Mutations in a minibinder against molybdopterin molybdenumtransferase

The target was molybdopterin molybdenumtransferase from Bacillota, possibly a single domain of it: MRVVRTNQAVGMVLGHDITEIVPNVFKGVAFKKGHVIKEEDVERLLRIGKEHVYVFQLKPDELHEDDAAIQLGELACGEGVYFTEPSEGKINIVAKHRGLLKINKELLEEINDLGEICLATIHGNRRIDKDGLIGGCRVIPLTIPKQKISEAKAILKDAKPMIEVKSFKPLKTAIIVTGSEVYKGRIEDKFGPVVEKKIEAYDSDVIYKTIVPDELDRIKETVLRCKDKGAELIIVTGGMSVDPDDKTPGAIKAAGAEIISYGTPVLPGAMLLVGYIEGIPIFGLPGCVMFSHTTAFDILLPRVFAGERIVRRDITRMGYGGQCLKCQSCSFPDCHFGKC

The starting binder was: NDEWLTVVFELDSEGDEKYEAEIDDYFYEEFKFKSGDNTYKVTLQLNEDDELKIIFDKNGEKVDEYKKKIDKGSYKVKVKRKGNKVIVKIKKI

Backbone model:
Amino acid sequence: MRVVRTNQAVGMVLGHDITEIVPNVFKGVAFKKGHVIKEEDVERLLRIGKEHVYVFQLKPDELHEDDAAIQLGELACGEGVYFTEPSEGKINIVAKHRGLLKINKELLEEINDLGEICLATIHGNRRIDKDGLIGGCRVIPLTIPKQKISEAKAILKDAKPMIEVKSFKPLKTAIIVTGSEVYKGRIEDKFGPVVEKKIEAYDSDVIYKTIVPDELDRIKETVLRCKDKGAELIIVTGGMSVDPDDKTPGAIKAAGAEIISYGTPVLPGAMLLVGYIEGIPIFGLPGCVMFSHTTAFDILLPRVFAGERIVRRDITRMGYGGQCLKCQSCSFPDCHFGKC
Amino acid sequence: NDEWLTVVFELDSEGDEKYEAEIDDYFYEEFKFKSGDNTYKVTLQLNEDDELKIIFDKNGEKVDEYKKKIDKGSYKVKVKRKGNKVIVKIKKI
């Protein structure tokens, strides 16, 4: 750091904050440490009384922290994502709209492994609201070699976007409630309303709900009927245990569904069935959905509404972070649950 | 009279939604549809008390209901929207 005359400081990096006081109008930082002095800044600096400034020399092969952050933001941000103007070398990465947050964790780790780069995000595979904070990006030093950013560009060359927000698409949903006591009208169905509320949170309609007994053929036929009625998502509640009277897993399979998983490494929600019948996603829900605010079902729903096909590996990865802490006031998805 | 039980509900806008099914014994069938800015729901229920209920909801609030004792059995059900009406027809088969 060296002292130079203000009119000779253009193109150099300011080494300390400069405060301005305008009585009854403004008191604060007029120029921040790390600011690149421009020709238009000279007049204001002189008016503040700064005939000399402490500066760093920006070398031709280096980027200022703000410019480095901008280039990293342009590399990292895909569809549905934007970044803010740099503030003290840091940008914020923000959601443009509501949707499913996707983050390529392998690319994130490779970029950070270059050194002197800090790209920090929340977990992906969760819903995020418009203007929600996704992460932040900066470089550690006030200046960084251009080569380091070029290495980051090379890692991302021809790769999918590192960070994106996928829009949700409404799905016409059918709900099949199983249970002999509910079917006979001896007890009120409490399962359907809980599921319906979760579907409606994705701006989707439950166009059909029915109650059937715990009988394989009846459940199977009803699944097929929902498919034929144009359901784009089918949810079957109840009958998911290993009890001999619990017929739902067998009925879904008998209806011709491809079973991706019956069982998830997630607590609560272990007995969840995930499958597809002629490309239509189908879930078999365990009873815990009625009693727990958040289960394996809630982890997977936003991926379905974003049009993602769930594969076996998506399920097995969920075990790391798959234990809900049952917080007194649930903040899902702003917690660790279901992030992998 | 006696072949089709028919119940009609009034709407505040027009549409043409249709549903048909054959259903057995006891049943619970719930159809939801939108019309203008409103959400409507028709519920058809026959439980072990042999009481048919047909319930019409607007925006989550019950606005009409029909009840009748009928025998359990196999039924053909039609729900259709014609003009500003929802027509529910039920026939034992």
């Amino acid at each position: 750091m060296r002292v130079v005359r203000t009119n000779q400081a253009v193109g150099m990096v300011l080494g300390h904050d400069i405060t301005e006081i305008v009585p009854n109008v403004f008191k604060g930082v007029a120029f921040k440490k790390g600011h690149v002095i421009k020709e238009e800044d000279v007049e204001r600096l002189l008016r503040i009384g700064k005939e000399h400034v402490y500066v760093f020399q920006l070398k031709p092969d280096e980027l200022h922290e703000d410019d480095a952050a901008i280039q990293l933001g342009e590399l990292a941000c895909g569809e549905g994502v934007y970044f803010t103007e740099p503030s003290e070398g840091k940008i914020n990465i923000v959601a443009k709209h509501r949707g499913l947050l996707k983050i390529n964790k392998e690319l994130l780790e490779e970029i950070n492994d270059l050194g002197e780069i800090c790209l920090a995000t929340i977990h992906g595979n969760r819903r995020i609201d418009k203007d929600g904070l996704i992460g932040g990006c900066r470089v550690i030093p006030l200046t960084i070699p251009k080569q380091k950013i070029s290495e980051a560009k090379a890692i991302l060359k021809d790769a999918k976007p590192m960070i994106e927000v996928k829009s949700f698409k409404p799905l016409k949903t059918a709900i099949i409630v199983t249970g002999s006591e509910v079917y006979k009208g001896r007890i009120e169905d409490k399962f359907g309303p809980v599921v319906e509320k979760k579907i409606e949170a994705y701006d989707s309609d439950v166009i059909y709900k029915t109650i059937v007994p715990d009988e394989l053929d009846r459940i199977k036929e009803t699944v097929l009927r929902c498919k034929d009625k144009g359901a784009e998502l089918i949810i079957v509640t109840g009958g998911m245990s290993v009890d001999p009277d619990d017929k739902t897993p067998g009925a879904i399979k008998a209806a011709g569904a491809e079973i991706i998983s019956y069982g998830t490494p997630v607590l609560p929600g272990a007995m969840l069935l995930v499958g597809y019948i002629e490309g239509i996603p189908i879930f078999g829900l365990p009873g815990c959905v009625m009693f727990s605010h958040t289960t394996a079902f809630d982890i997977l729903l936003p991926r379905v509404f974003a049009g993602e096909r769930i594969v076996r590996r998506d399920i097995t990865r969920m075990g790391y972070g798959g234990q809900c802490l049952k917080c007194q006031s649930c903040s899902f998805p702003d917690c660790h649950f279901g992030k992998c | 009279n006696d072949e089709w039980l028919t119940v009609v509900f009034e709407l505040d806008s027009e549409g043409d939604e249709k549903y048909e099914a054959e259903i057995d014994d006891y049943f619970y069938e719930e159809f939801k549809f939108k019309s203008g800015d409103n959400t409507y729901k028709v519920t058809l229920q026959l439980n072990e008390d042999d009481e048919l209920k047909i319930i019409f909801d607007k925006n989550g609030e019950k606005v009409d209901e029909y009840k009748k004792k009928i025998d359990k059995g196999s039924y053909k059900v039609k729900v259709k929207r014609k003009g500003n009406k929802v027509i529910v027809k039920i026939k034992k088969i």

All structures and outcomes here were predicted by a model, not measured, so real binding may differ.

1. Y26F/E29Q/E48K scored far below the starting binder, which remained the parent sequence. In the parent, binder Tyr26 lay against target Tyr183 and Lys184, Glu29 hydrogen-bonded to target Tyr208 and Thr210, and Glu48 formed a salt bridge with target Arg186. The variant could not be placed reliably on the target. A lysine beside the target's Lys184 and Arg186 may have been repelled, but the three mutations were not separated.

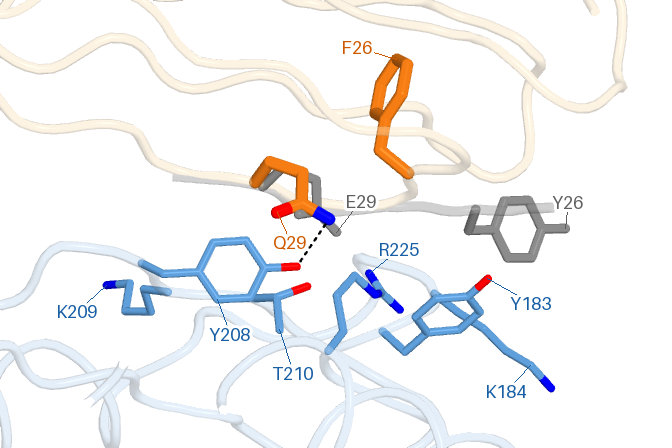
E29Q and Y26F, with old side chains gray, new ones orange and target residues blue, including Tyr183, Lys184, Tyr208 and Thr210. Dashes in these pictures mark polar contacts in a single prediction; only those that persist from model to model count as bonds in the text.

2. Y19W scored about level with the parent sequence and was not kept. Tyr19, on the binder's second strand, had rested against target Tyr208 and Lys229. The bulkier tryptophan found no consistent partner, and binder Lys34 lost its packing against target Asp205, which suggests that these contacts contributed little.

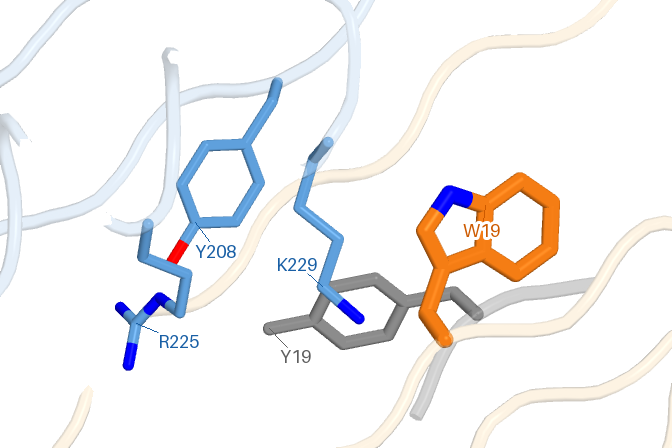
Y19W with target Tyr208, Arg225 and Lys229.

3. D24E/Y26N/Y28N/E48M was strongly disfavored by the calculation and gave no dependable complex. Binder Tyr28, on the third strand, had paired its backbone with target Ile211 while packing against that residue and Lys209. Binder loop residues Asp24, Tyr26 and Glu48 had engaged the target's Tyr183 to Arg186 stretch. Trading two rings for small amides and removing a charge probably cost both packing and electrostatic attraction.

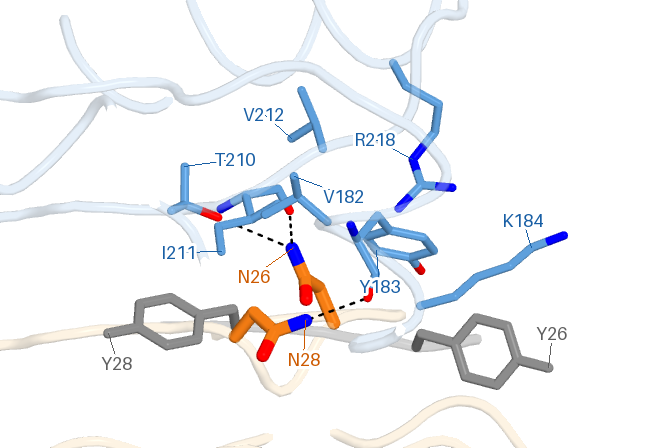
Y28N and Y26N with target residues including Tyr183, Lys184, Thr210 and Ile211.

4. A21F outperformed the parent sequence in silico and replaced it. Ala21, on the binder's second strand, had made no lasting contact, and phenylalanine only grazed target Lys229. A ring can cover the hydrocarbon part of a lysine, though so light a touch hardly explains the gain. In this new parent, binder Glu29 also formed a salt bridge with target Arg225.

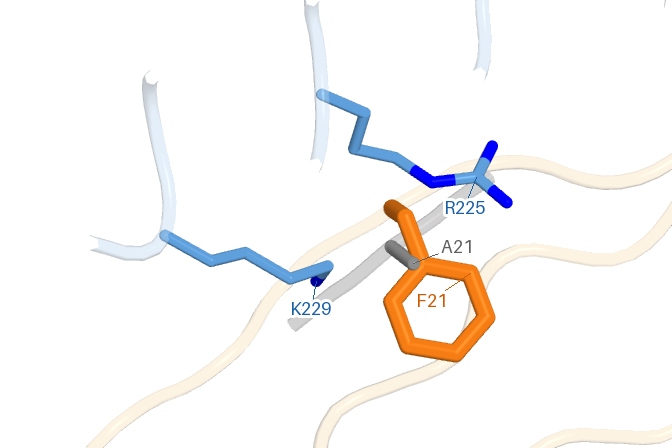
A21F with target Arg225 and Lys229.

5. F21E/Y26M/E29M/E30Y underperformed in silico by a wide margin. Binder Glu21 gained salt bridges to target Arg225 and Lys229, and Met26 kept the tyrosine's contacts. However, binder Met29 lost the polar bonds to target Tyr208, Thr210 and Arg225, while Tyr30 exchanged a salt bridge with target Lys209 for a hydrogen bond to target Glu196. Binder Lys32 also lost its bridge to that glutamate, and Glu48 its backbone bond to target Lys184. The new contacts apparently could not offset these losses.

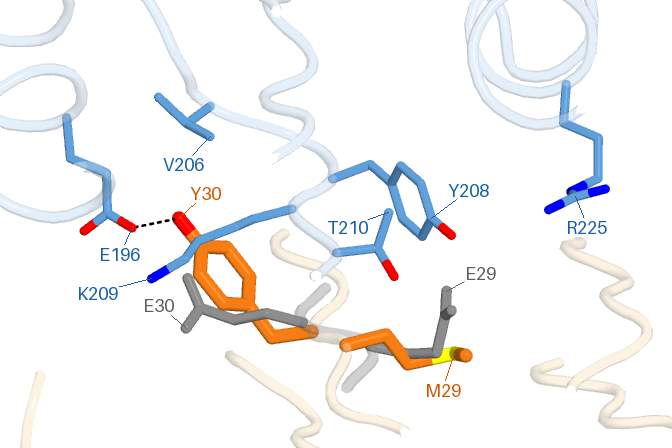
E30Y and E29M with target residues including Glu196, Tyr208, Lys209, Thr210 and Arg225.

6. Y19F/D25T/Y28D scored far below the parent sequence, leaving the binder's placement uncertain. Binder Tyr19 had leaned on target Lys229, and Asp25 had only brushed target Tyr183. Binder Tyr28 was more heavily involved, so its loss is the likeliest cause: a short, charged aspartate is a poor substitute for a ring lying against target Ile211.

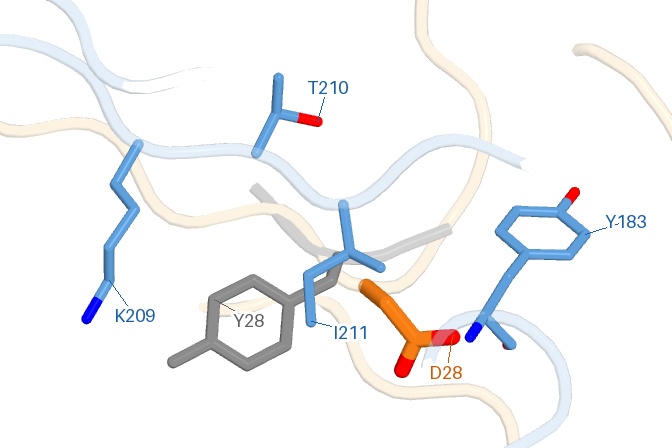
Y28D with target Tyr183, Lys209, Thr210 and Ile211.

7. E29A alone was heavily disfavored by the calculation, and no reliable arrangement of the two chains emerged. From the binder's third strand, Glu29 had reached the hydroxyls of target Tyr208 and Thr210 and the positive charge of target Arg225. Alanine can do none of this. The variant isolated the side chain's importance, and suggests that losing it also hurt variants 1 and 5.

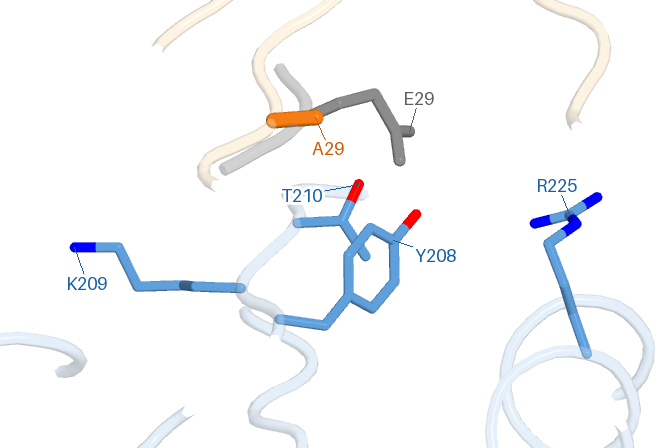
E29A with target Tyr208, Lys209, Thr210 and Arg225.

8. D24S/Y26E/K32A greatly underperformed the parent sequence in silico, yielding no trustworthy complex. Binder Lys32 had bridged Glu196 and Glu200 on a target helix, and Tyr26 had covered target Tyr183 and Lys184, whereas binder Asp24 made only glancing contacts. Removing the positive charge from that acidic pair, losing the ring, or both could account for the result.

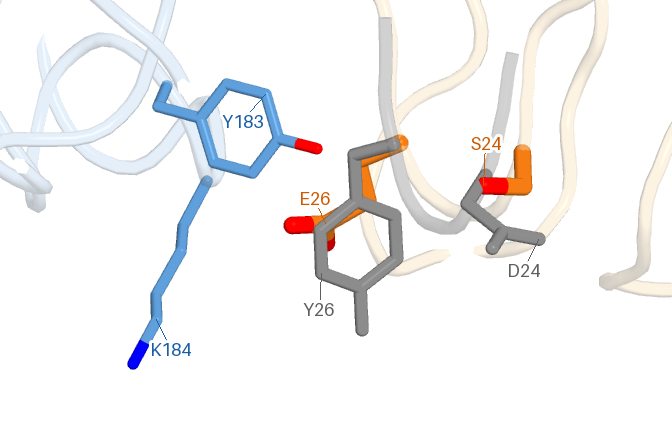
Y26E and D24S with target Tyr183 and Lys184.

9. F27L/F31L/K34Q/E48H scored below the parent sequence. Binder Leu31 still packed against target Tyr208, and Leu27 gave up only a faint contact with target Tyr183. Binder Gln34 and His48 lost the salt bridges to target Asp205 and Arg186, respectively. Weaker charge pairing is a plausible explanation, although binder Tyr28 and Asn47 also stopped packing against target Lys209 and Gly185.

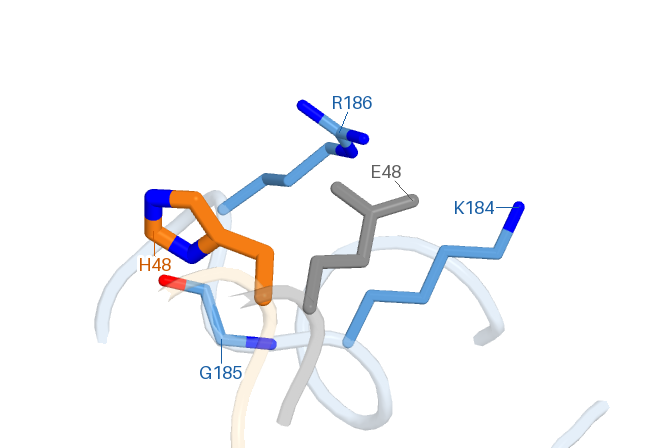
E48H with target Lys184, Gly185 and Arg186.

10. I23V/D24G/S74K was favored by the calculation and became the parent sequence. None of the new residues contacted the target consistently, but binder Phe21 now settled against target Arg225. Glycine allows backbone angles that other residues resist, so it may have eased the binder loop after the second strand. The contacts did not reveal which mutation helped.

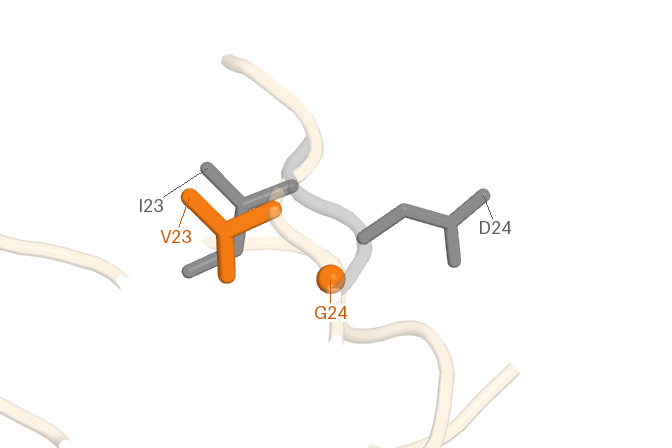
D24G and I23V, with no target residue near enough to be drawn.

11. Y19F/N47A/D57Y/V86L scored above the parent sequence, and all four mutations were carried forward. Binder Phe19 lay against target Lys229 as tyrosine had, so the hydroxyl appeared dispensable. Binder Ala47 only skimmed target Lys184 and Gly185, where asparagine had packed against the glycine, and Lys34 lost its packing against target Asp205 but kept the salt bridge. Binder Tyr57 and Leu86 had no steady partner on the target. These contacts do not explain the improvement.

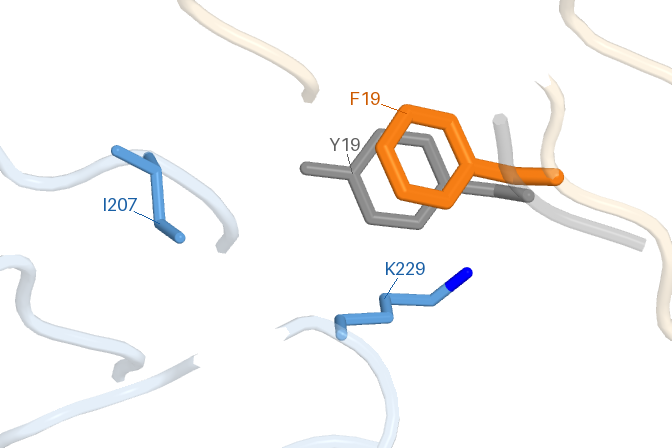
Y19F with target Ile207 and Lys229.

12. With Y26F/Y28E/F31W, the binder scored far below the parent sequence and could not be positioned with confidence. As in variants 3 and 6, a polar residue replaced binder Tyr28, removing the ring that had covered target Lys209 and Ile211. The pattern points to that position, but the lost hydroxyl at binder position 26, or a bulky Trp31 beside target Tyr208, could also have contributed.

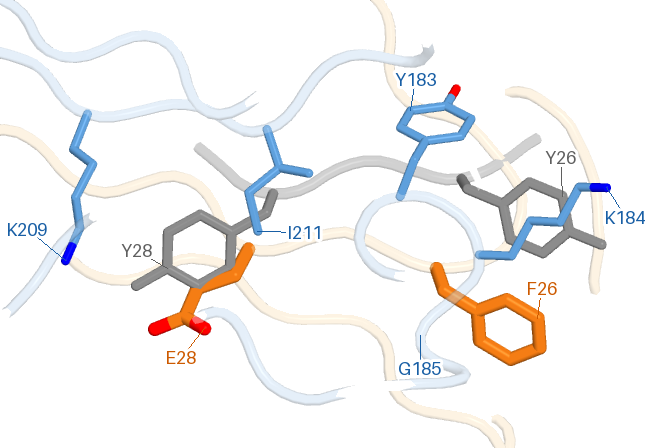
Y28E and Y26F with target residues including Tyr183, Lys184, Lys209 and Ile211.

13. F19G/E29D/K32N was disfavored by the calculation. Binder Asp29 preserved the hydrogen bonds to target Tyr208 and Thr210 but lost the bridge to Arg225, presumably for lack of reach. Binder Asn32 retained backbone pairing with target Ile207 while giving up the bridges to Glu196 and Glu200, and binder Gly19 no longer touched target Lys229. The surviving hydrogen bonds may explain why the drop was smaller than with E29A.

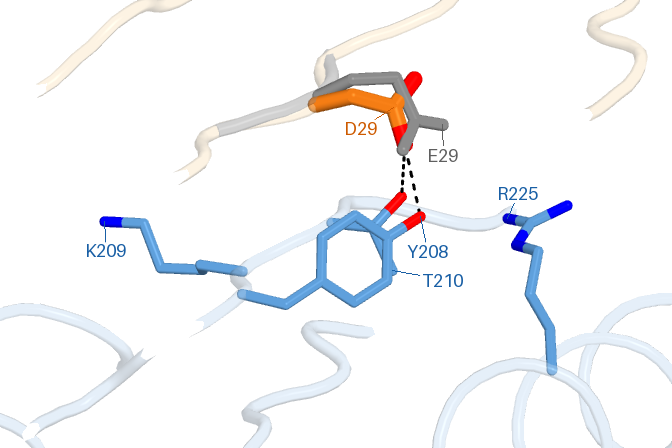
E29D with target Tyr208, Lys209, Thr210 and Arg225.

14. V42L was essentially neutral in the calculation, so the parent sequence stayed. Neither hydrophobic residue at this site on the binder's fourth strand engaged the target. A backbone hydrogen bond appeared between binder Glu22 and target Arg225, with no evident benefit.

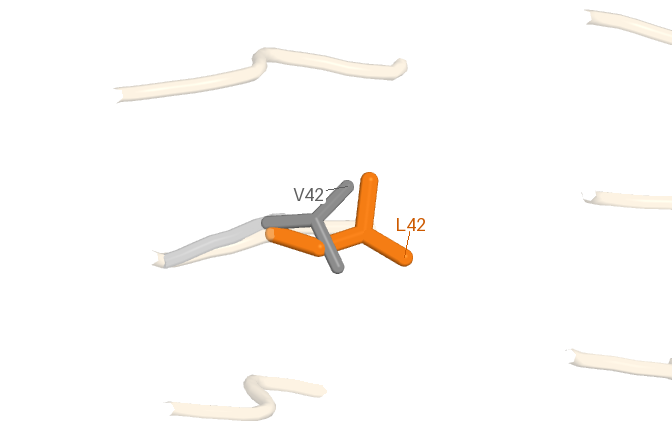
V42L, with no target residue close enough to be shown.

15. Y26L/K32H/E48Q underperformed the parent sequence in silico. Binder Leu26 reproduced the tyrosine's contacts with target Tyr183 and Lys184. Binder His32 hydrogen-bonded to target Glu196 and Val206 but lacked lysine's salt bridges, and Gln48 lost both the bridge to target Arg186 and the backbone bond to target Lys184. Largely neutral side chains seemed to be poor replacements at these charged patches, though neither was tested alone.

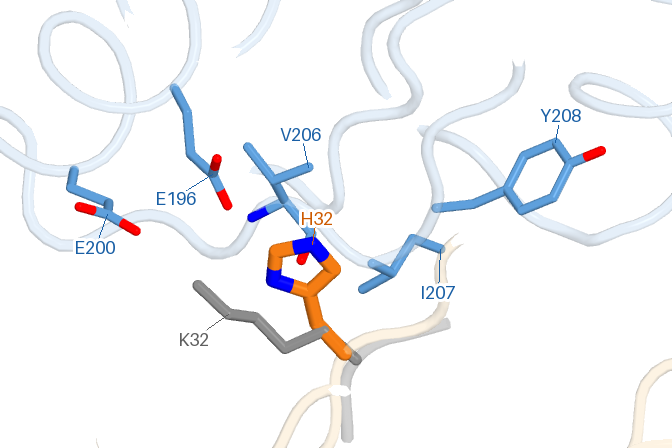
K32H with target residues including Glu196, Glu200, Val206 and Ile207.

The best design overall was variant 11, which carried Y19F/A21F/I23V/D24G/N47A/D57Y/S74K/V86L and scored far above the starting binder, with a confidently predicted interface: NDEWLTVVFELDSEGDEKFEFEVGDYFYEEFKFKSGDNTYKVTLQLAEDDELKIIFYKNGEKVDEYKKKIDKGKYKVKVKRKGNKLIVKIKKI

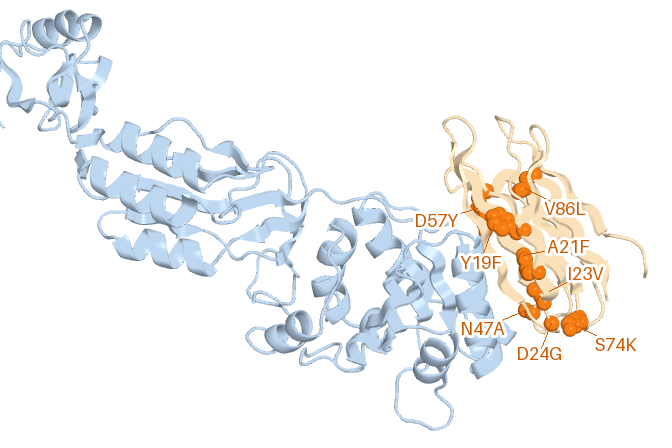
The final complex, with the target pale blue, the binder pale orange and side chains that differ from the start as orange spheres.

For this target, the predictions favor a binder strand whose positions 28, 30 and 32 pair backbone to backbone with target Ile211, Lys209 and Ile207. The clearest side-chain preference is glutamate at binder position 29, facing target Tyr208, Thr210 and Arg225. Evidence from combined mutations also supports matching the surrounding charges: binder Glu30 with target Lys209, Lys32 with target Glu196 and Glu200, Lys34 with target Asp205, and Glu48 with target Arg186.

For packing, the predictions favor binder Tyr28 against target Lys209 and Ile211, and Phe21 near target Arg225. Binder Tyr26 and Phe31 are the safest choices against target Tyr183 and Tyr208, respectively; leucine kept those contacts, but only within disfavored variants. Binder position 19 tolerated different aromatic rings. The changes to avoid are shortening or neutralizing Glu29, putting a small polar or acidic residue at position 28, and removing or reversing the binder's paired charges, even when new contacts form elsewhere.